User: An arginine on one of the target's helices hydrogen-bonds to my nanobody's CDR3 loop. The target is a zinc finger CGNR domain-containing protein from Angustibacter sp. Root456.

Target: MTGQVMFDSHLVTLIDVAASLVNLHSGRDERGRERSQLDAADAPAATAAVLQRGGGRAPRVTAADAAALAEHALQWRTVFDAVRDGDDAGAARVLNRLLLETGARPQLDPHASGGWHMHFHGSDDSLAVGWAAGCTAALALALGSDLAGRMGTCAAERCDVVFVDTSKNGSRRFCSTSCQNRTKTAAYRSRSAG

Starting nanobody: QVQLQESGGGLVQAGGSLRLSCAASGSISSLELIGWYRQAPGKLRELVAAIFNNGSTLYADSVKGRFTISRDNAKNTVYLQMNSLKAEDTAVYYCNAFRLTKYLVYTYWGQGTQVTVSS

Co-folded model of the target and the binder:
């Protein structure tokens, strides 16, 4: 479990980063309210905060890096949309194209404590290409596993938050308990008014 | 909900110093990135300095070496020490923070504090 947890933790981290970038750059609604659009001036710091969840040194995200990752995030949203619509073949086509475009490849890198760890690399060492390659690879691995049905978009009204449910049950329909409760309350009122 | 309140702005002569403070209503250890933006009249808002919850920092090239960002988690406060101030540093300075959930980034802004550097 220890070695699997380290690999699984990296994959889960990349999946969470991908979903966070999708929500950051393409989300319109949350919890029944319109989300403010991210200003171009704010995008580098917001992106850096998302990328930092993997630990390590603070990433220096340029405006160009943030824009490039935003473009990838828009493509990753189409993957979530395709899965929501039952079109796993369409999701796979988008991911396969992005794997080629980023040059995503697994590579063994030495670990400081000895041994070797697998990471995903892109076609070059730039921050944007490296993260895009890793996130695309993580979504592709999720789609090719029993996690495919867990790539979701919130079912609540006026909410387009995407998520990946890594829990054992895999039956999540809402991004949050708040959205679940909002939906239950609306359904109750509709029946009572009705 | 996190509320941010700036203090420490004011009028200062070129070459002088100011220290800005940003007090948060909740624990700043839950905020992934806290920092300062500034906006001069007629200009776009720009990042000045930011500090991650692990202590790593980012600085705009225009302030590197003159400004220092730091945090005091016990006081839930982030500081911006501004030395060797120039007329070009005149702006409204805003405290800004990002809190991440598993899937979302929440952004918080203070109301701003004016810094005016006279020549």
């Amino acid at each position: 479990m220890t070695g699997q947890v380290m690999f699984d933790s990296h994959l889960v981290t990349l999946i969470d980063v991908a979903a966070s970038l999708v929500n950051l750059h393409s989300g319109r609604d949350e919890r029944g309210r319109e989300r403010s659009q991210l200003d171009a001036a704010d995008a580098p710091a917001a992106t850096a905060a998302v990328l930092q969840r993997g630990g390590g040194r603070a990433p220096r995200v340029t405006a160009a890096d943030a824009a490039a990752l935003a473009e990838h995030a828009l493509q990753w949203r189409t993957v979530f949309d395709a899965v929501r619509d039952g079109d796993d073949a369409g999701a796979a086509r988008v991911l396969n194209r992005l794997l080629l475009e980023t040059g995503a490849r697994p590579q063994l890198d030495p670990h400081a404590s000895g041994g070797w760890h697998m990471h995903f690399h892109g076609s070059d060492d730039s921050l944007a290409v490296g993260w895009a390659a890793g996130c695309t690879a993580a979504l592709a691995l999720a789609l090719g596993s029993d996690l495919a049905g867990r790539m979701g978009t919130c079912a609540a009204e006026r909410c387009d938050v995407v998520f990946v449910d890594t829990s054992k049950n895999g039956s999540r329909r809402f991004c949050s308990t708040s959205c679940q409760n909002r939906t239950k309350t609306a359904a109750y009122r509709s029946r009572s008014a009705g | 909900q996190v509320q941010l309140q700036e203090s420490g702005g004011g009028l200062v002569q070129a070459g002088g110093s100011l220290r800005l403070s940003c007090a948060a209503s909740g624990s700043i250890s839950s905020l992934e990135l806290i920092g300062w933006y500034r906006q001069a009249p007629g200009k776009l808002r720009e990042l000045v300095a930011a500090i991650f919850n692990n202590g790593s920092t980012l600085y705009a090239d225009s302030v590197k070496g003159r400004f220092t960002i730091s945090r005091d988690n016990a006081k839930n406060t982030v500081y911006l020490q501004m030395n060797s101030l120039k007329a070009e540093d005149t702006a409204v300075y805003y405290c800004n923070a990002f809190r991440l959930t598993k899937y979302l980034v929440y952004t918080y802004w203070g109301q701003g504090t004016q810094v005016t550097v006279s020549s």

How does the pair fit together?

Advisor: That is target Arg53, numbering each chain sequentially rather than by an antibody scheme. The binder's CDR3 runs from there toward target Asp16, Asn23 and Phe163, while CDR2 lies by target Gln52 and Ala58. Every structure and effect here is computed, and none is confirmed by experiment. Each mutant is compared with the template, the best binder so far.

User: So if I introduce Lys102Asp in CDR3, does predicted binding go down?

Advisor: No, it goes up, and this becomes the template. The lysine's salt bridge to target Asp16 is lost, along with its backbone hydrogen bonds to Ser20 and Arg53. The aspartate touches target Ser176 and makes a backbone hydrogen bond to Arg31, while binder Tyr103 now hydrogen-bonds to target Asp16. An acid may suit the nearby arginines better.

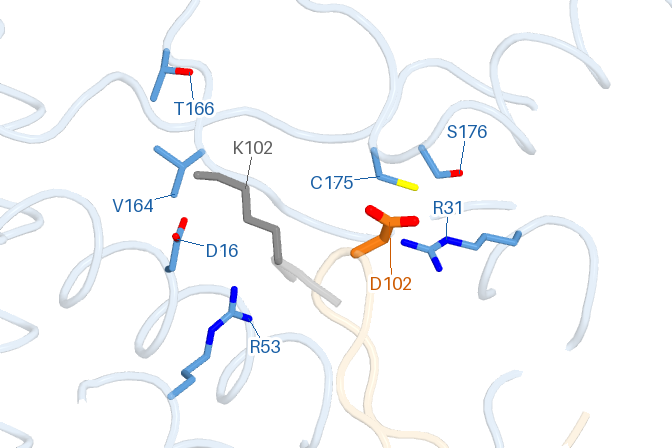
Lys102Asp near target Asp16, Arg31, Arg53 and Ser176, with the old side chain gray, the new one orange and target residues blue. Here and below, any dashes link polar atoms that lie close in one sampled model; the text follows the consensus of the predictions, so the two can differ.

User: I only have budget for predicted improvements. Does Asp102Ser + Tyr106Glu qualify?

Advisor: It doesn't; modelled binding goes down. Ser102 trades target Arg31 and Ser176 for a backbone hydrogen bond to Arg53. Glu106 loses the tyrosine's hydrogen bond to target Arg31 and finds no stable partner. Either loss at that arginine could be responsible.

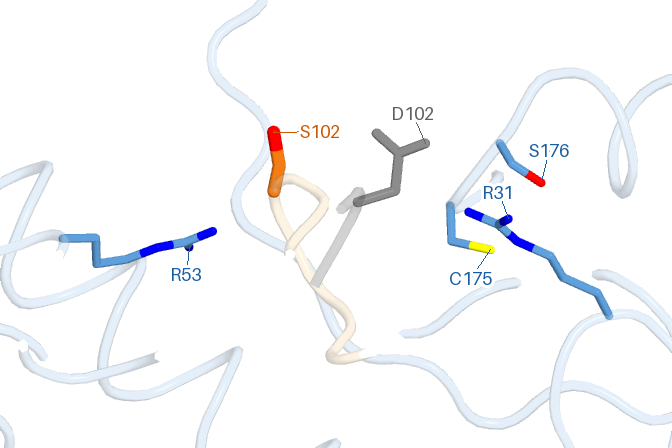
Asp102Ser with target Arg31, Arg53 and Ser176.

User: Describe the change in predicted affinity from Phe52Val + Asp102Gly.

Advisor: Predicted affinity falls sharply. In CDR2, the phenylalanine covers target Ala48, Gln52, Ala58 and Pro59; the smaller valine misses Ala48 and Pro59. Gly102, like serine, swaps target Arg31 for Arg53. Lost packing and the lost acid may both contribute.

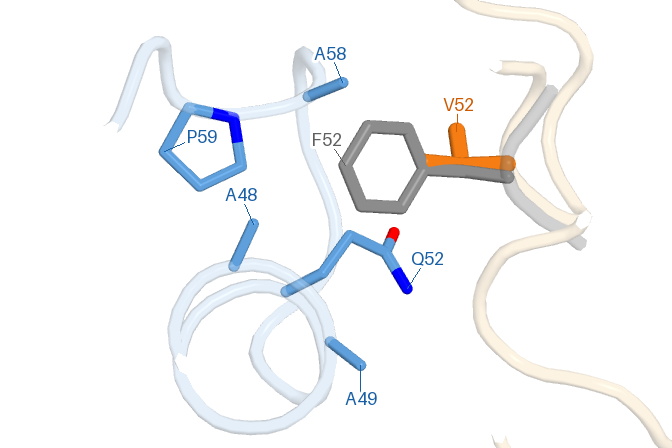
Phe52Val with target Ala48, Gln52, Ala58 and Pro59.

User: Can Leu100Ile + Thr101Asp be regarded as beneficial for engaging the target?

Advisor: No, it is predicted to be inconsequential, so the template stays. Ile100 keeps target Val50 and Arg53 and adds Ala49. Thr101 only grazes target Arg31, whereas Asp101 forms a salt bridge and a backbone hydrogen bond with it. The extra contacts bring no clear gain.

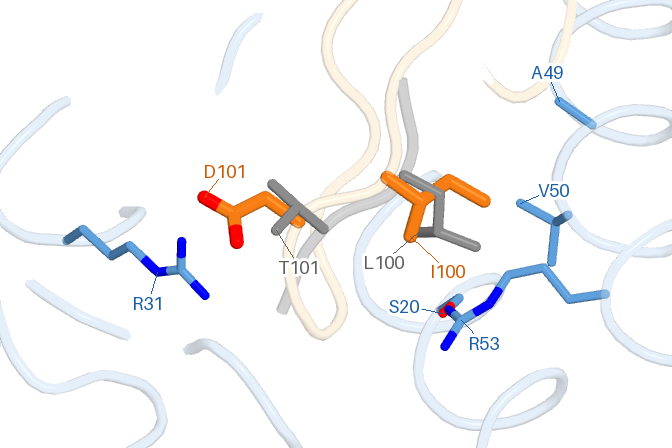
Leu100Ile + Thr101Asp with target Arg31, Ala49, Val50 and Arg53.

User: If I introduce Phe98Trp + Leu104Ser, does predicted binding drop?

Advisor: Yes, steeply, and the binder cannot be placed reliably. In the template, Phe98 rests on target Ala45 and Ala46, and Leu104 against target Asn23, Glu30, Arg31 and Val161. Tryptophan may crowd the helix, or serine may offer too little nonpolar surface.

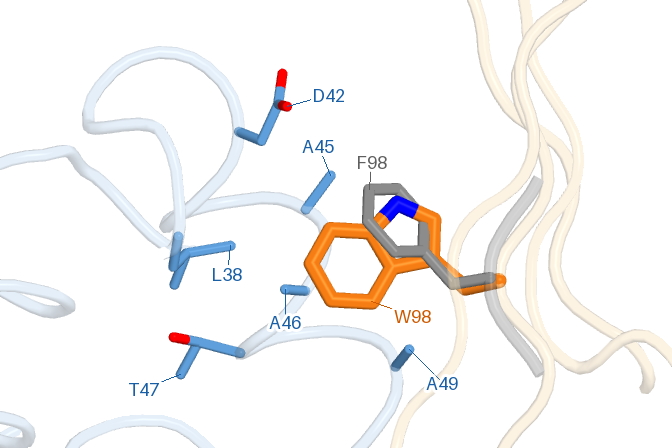
Phe98Trp laid onto the template's pose, near target Asp42, Ala45 and Ala46.

User: Does Asn53Ser earn a place in my budget?

Advisor: It doesn't; predicted binding is flat. Both side chains at this CDR2 position merely brush target Gln52, so there is probably little to gain or lose.

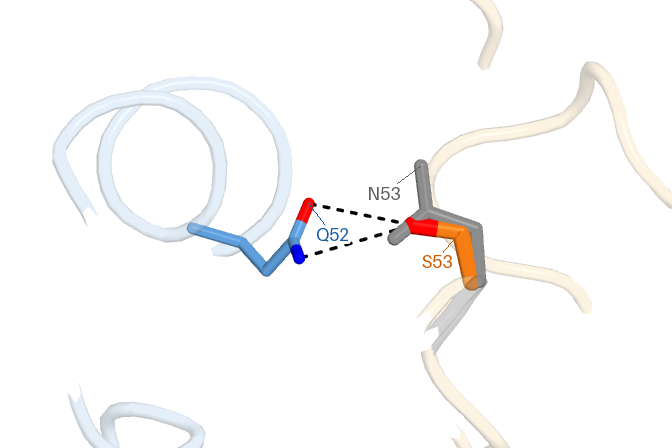
Asn53Ser beside target Gln52.

User: What happens to predicted affinity with Tyr103Asn + Leu104Val?

Advisor: It rises, making this the new template. The tyrosine contacts target Asp16, Ala19, Asn23, Phe163 and Val164. Asparagine gives up Ala19 and Val164 but adds hydrogen bonds to Ser20 and the backbone of Asp16. Val104 keeps target Glu30, Arg31 and Val161, losing Asn23. A compact amide that both donates and accepts hydrogen bonds plausibly suits this polar spot, though the valine may share the credit.

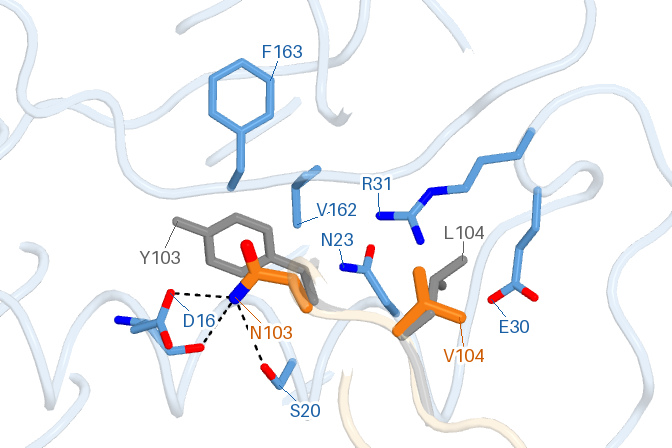
Tyr103Asn + Leu104Val with target Asp16, Ser20, Asn23, Glu30, Arg31 and Phe163.

User: Would Asn103Phe be beneficial?

Advisor: No, it is predicted to be strongly detrimental, with no dependable binding arrangement. Phenylalanine's side chain cannot make the asparagine's hydrogen bonds to target Asp16 and Ser20. Since tyrosine fits in earlier templates and bonds to Asp16, lost polarity seems a likelier cause than size alone.

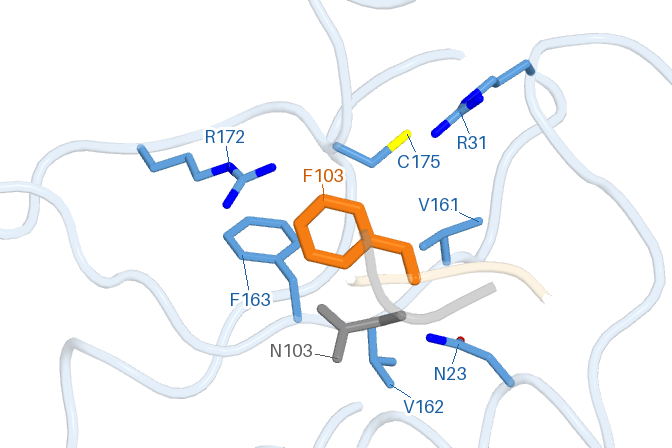
Asn103Phe with target Asn23, Val162 and Phe163.

User: So with Asn54Glu + Asn103Leu, does modelled binding go down?

Advisor: Yes, a long way, and the placement becomes uncertain. Asn54 in CDR2 only skims target Gln52 and Gly56. Leucine is near asparagine in size but has no polar group for target Asp16 and Ser20, making it the likelier culprit, though the glutamate isn't cleared.

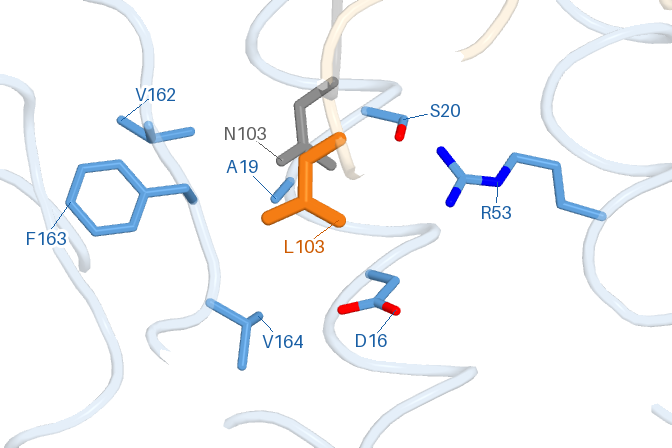
Asn103Leu with target Asp16, Ala19, Ser20 and Phe163.

User: Does Glu32Tyr + Asn103Tyr qualify as an improvement?

Advisor: It doesn't; predicted binding plunges, and no convincing complex emerges. Tyr32 in CDR1 cannot keep the glutamate's salt bridge to target Arg53. Tyr103 works earlier alongside binder Leu104, so the fault may lie with the lost bridge, or with pairing tyrosine and Val104.

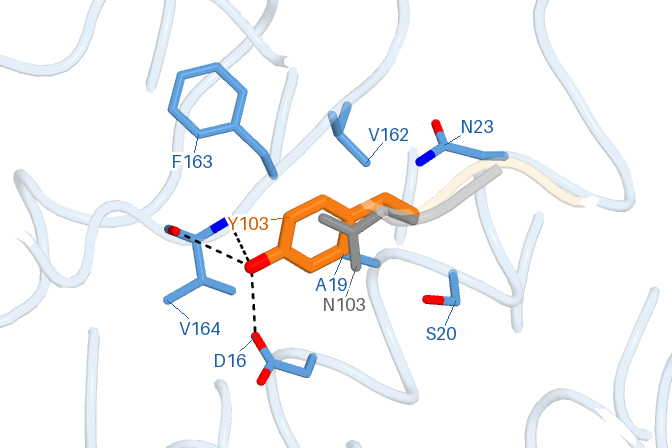
Asn103Tyr with target Asp16, Ser20, Asn23 and Phe163.

User: Describe the predicted effect of Ser56Ile + Asn103Met.

Advisor: Predicted affinity falls heavily, leaving the binder's position unresolved. Ser56 in CDR2 sits against target Ala58, where isoleucine would add bulk. Methionine, though flexible, cannot replace the amide's hydrogen bonds to target Asp16 and Ser20, which might be explanation enough.

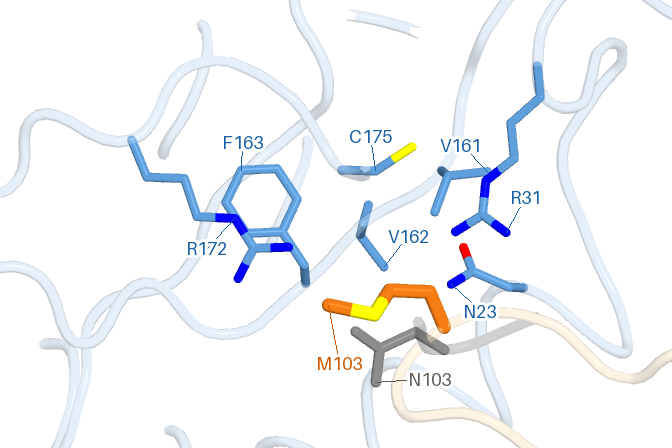
Asn103Met laid onto the template's pose, near target Asn23, Val162 and Phe163.

User: Can Tyr59Phe + Phe98Leu be considered helpful?

Advisor: No, it makes little predicted difference. Position 59 in CDR2 goes from a backbone hydrogen bond with target Arg60 to a glancing contact. Leu98 loses target Ala49 but still covers Ala45 and Ala46, suggesting this patch doesn't require an aromatic ring.

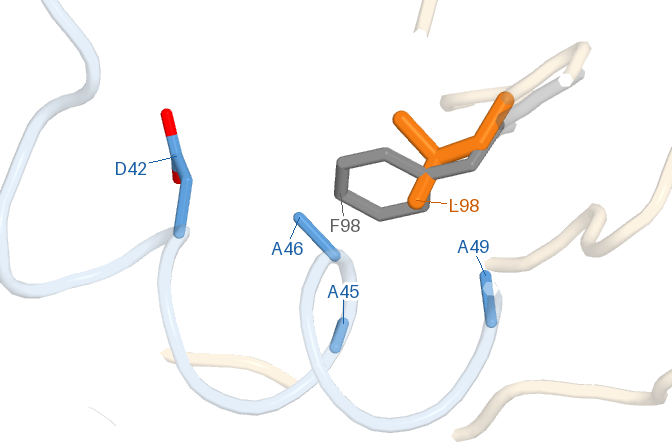
Phe98Leu with target Ala45, Ala46 and Ala49.

User: If I introduce Leu100Phe + Asn103Phe, does predicted binding suffer?

Advisor: Yes, greatly. Phe100 leans on target Arg53 as leucine does. Phe103 lies against target Asp16, Phe163 and Val164 and keeps the backbone hydrogen bond to Asn23, but those to Asp16 and Ser20 vanish. Asn103Phe alone also causes a large drop, so packing apparently cannot replace them.

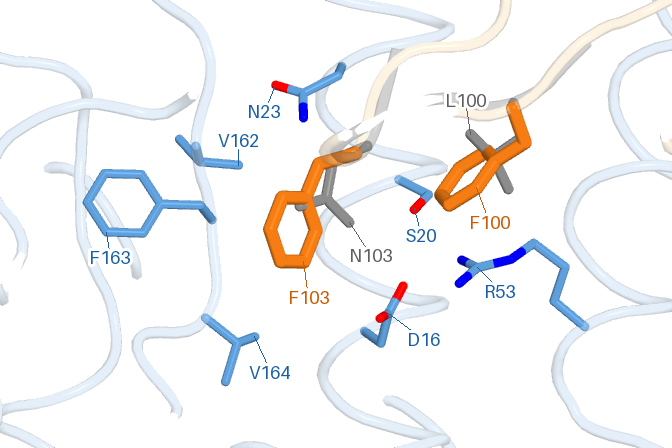
Leu100Phe + Asn103Phe with target Asp16, Ser20, Arg53, Phe163 and Val164.

User: Is Leu100Tyr + Val104Glu worth my budget?

Advisor: It isn't; predicted binding falls severely, without a trustworthy fit. Tyrosine adds bulk where Leu100 meets target Arg53. Val104 nestles against target Glu30, Arg31 and Val161, where a glutamate could be repelled by Glu30. Neither effect is isolated.

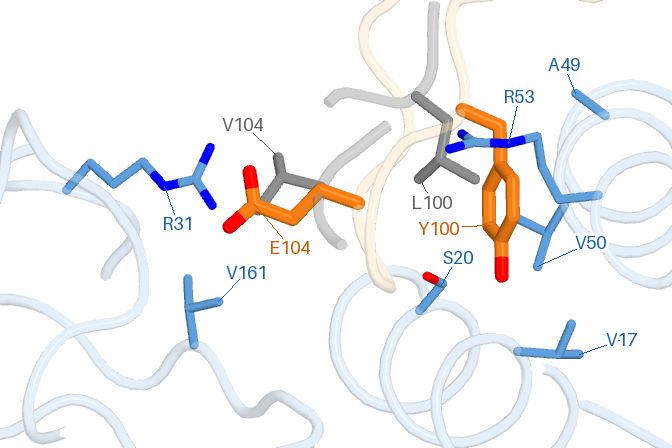
Leu100Tyr + Val104Glu laid onto the template's pose, near target Arg31, Val50, Arg53 and Val161.

User: How does predicted affinity respond to Leu33Phe + Leu100Ile?

Advisor: It holds steady. Phe33 in CDR1 extends from target Ala45 to Ala49, and Ile100 adds target Ala49 and Val50 to Arg53. This helix face seems to tolerate extra nonpolar contact without rewarding it.

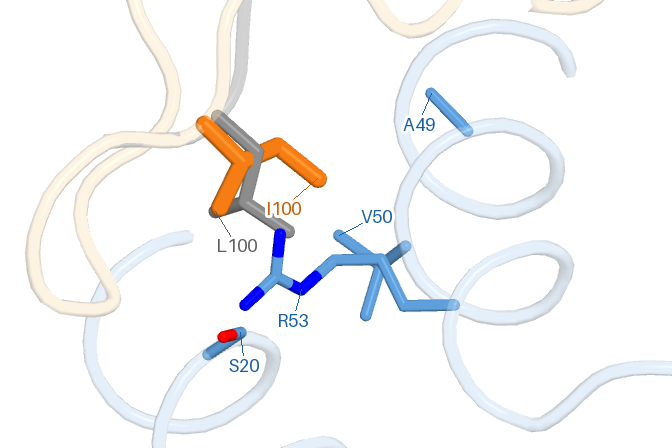
Leu100Ile with target Ala49, Val50 and Arg53.

User: Can Asn103Asp be regarded as beneficial?

Advisor: No, it is highly detrimental in the prediction, and the binding mode is unclear. Aspartate keeps asparagine's shape but replaces a hydrogen-bond donor with negative charge beside target Asp16. Repulsion and lost bonding probably both matter.

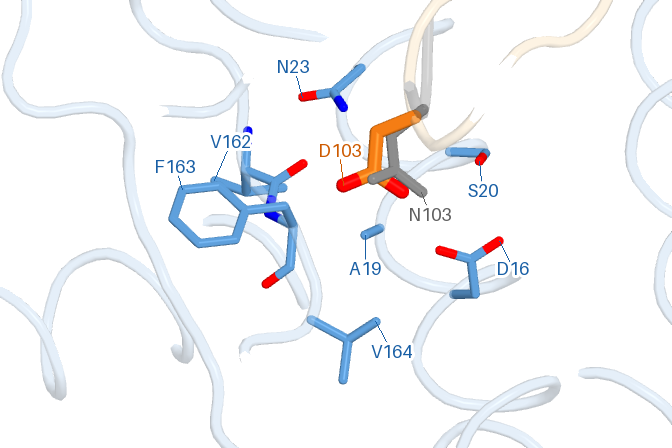
Asn103Asp laid onto the template's pose, near target Asp16, Ser20 and Asn23.

User: So does Phe98Asn + Asp102Val lower predicted binding?

Advisor: Yes, drastically, and the complex is no longer well defined. Asn98 brings a polar group to the nonpolar patch of target Ala45, Ala46 and Ala49. Val102 removes the acid from a position whose backbone hydrogen bond is to target Arg31. Either could be to blame.

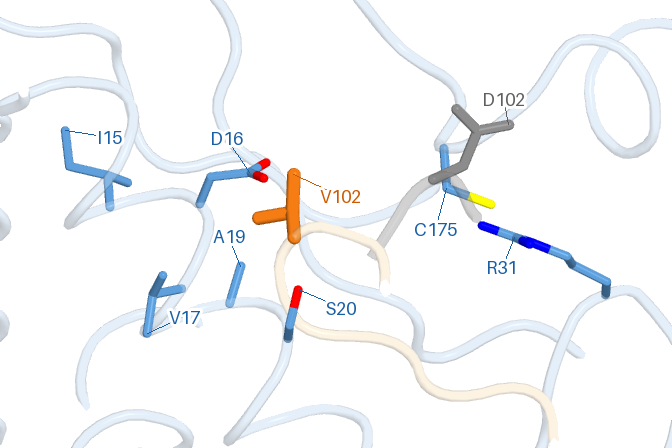
Asp102Val laid onto the template's pose, near target Asp16, Ser20 and Arg31.

User: Does Glu32Asp + Phe98Tyr qualify for my budget?

Advisor: It qualifies; predicted binding goes up, and it becomes the template. Asp32 keeps the salt bridge to target Arg53 but drops the glutamate's packing against Ala49 and Arg53. Tyr98 stays on target Ala45 and Ala46, losing Ala49. These contacts don't explain the gain, and neither mutation can claim it alone.

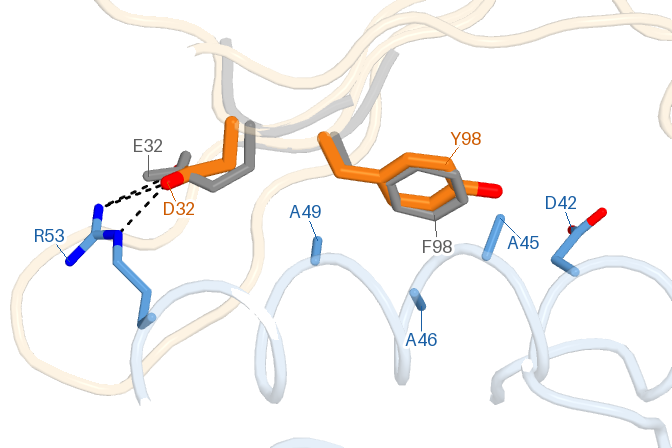
Glu32Asp + Phe98Tyr with target Ala45, Ala46, Ala49 and Arg53.

User: Which design is best overall?

Advisor: That one, carrying Glu32Asp + Phe98Tyr + Lys102Asp + Tyr103Asn + Leu104Val. It is predicted to bind far better than the start, with a confidently modelled interface.

Final nanobody: QVQLQESGGGLVQAGGSLRLSCAASGSISSLDLIGWYRQAPGKLRELVAAIFNNGSTLYADSVKGRFTISRDNAKNTVYLQMNSLKAEDTAVYYCNAYRLTDNVVYTYWGQGTQVTVSS

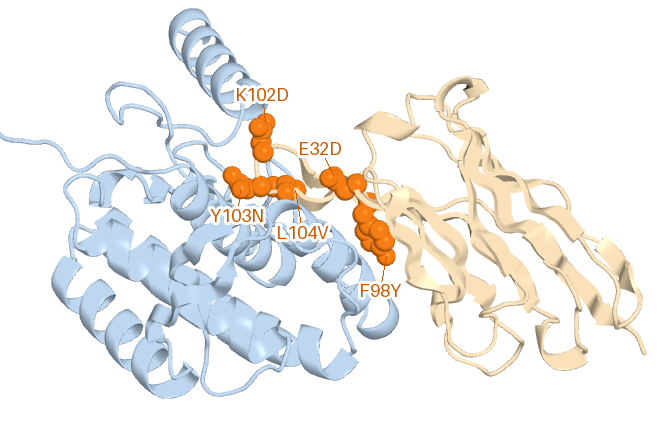
The final complex, target pale blue and binder pale orange, with side chains that differ from the start as orange spheres.

User: What does this target want from a binder?

Advisor: The predictions favor a CDR3 with asparagine at 103, hydrogen-bonding to target Asp16, Ser20 and Asn23, and aspartate at 102, near target Arg31. Around that arginine they also favor a small nonpolar residue at 104 and a hydrogen-bonding tyrosine at 106.

Elsewhere, the favored binder offers an acid at 32 for target Arg53, tyrosine at 98 over target Ala45 and Ala46, leucine or isoleucine at 100, and phenylalanine at 52 across target Ala48 and Pro59. Its framework Arg45 pairs with target Asp39 and Asp42, and its Asp61 with target Arg60, though neither is varied.

The clearest things to avoid are phenylalanine and aspartate at 103. Other nonpolar residues there, losing the acid at 32 or 102, shrinking 52, tryptophan or asparagine at 98, and polar residues at 104 also fare poorly in the predictions, but only alongside other mutations, so those warnings are less certain.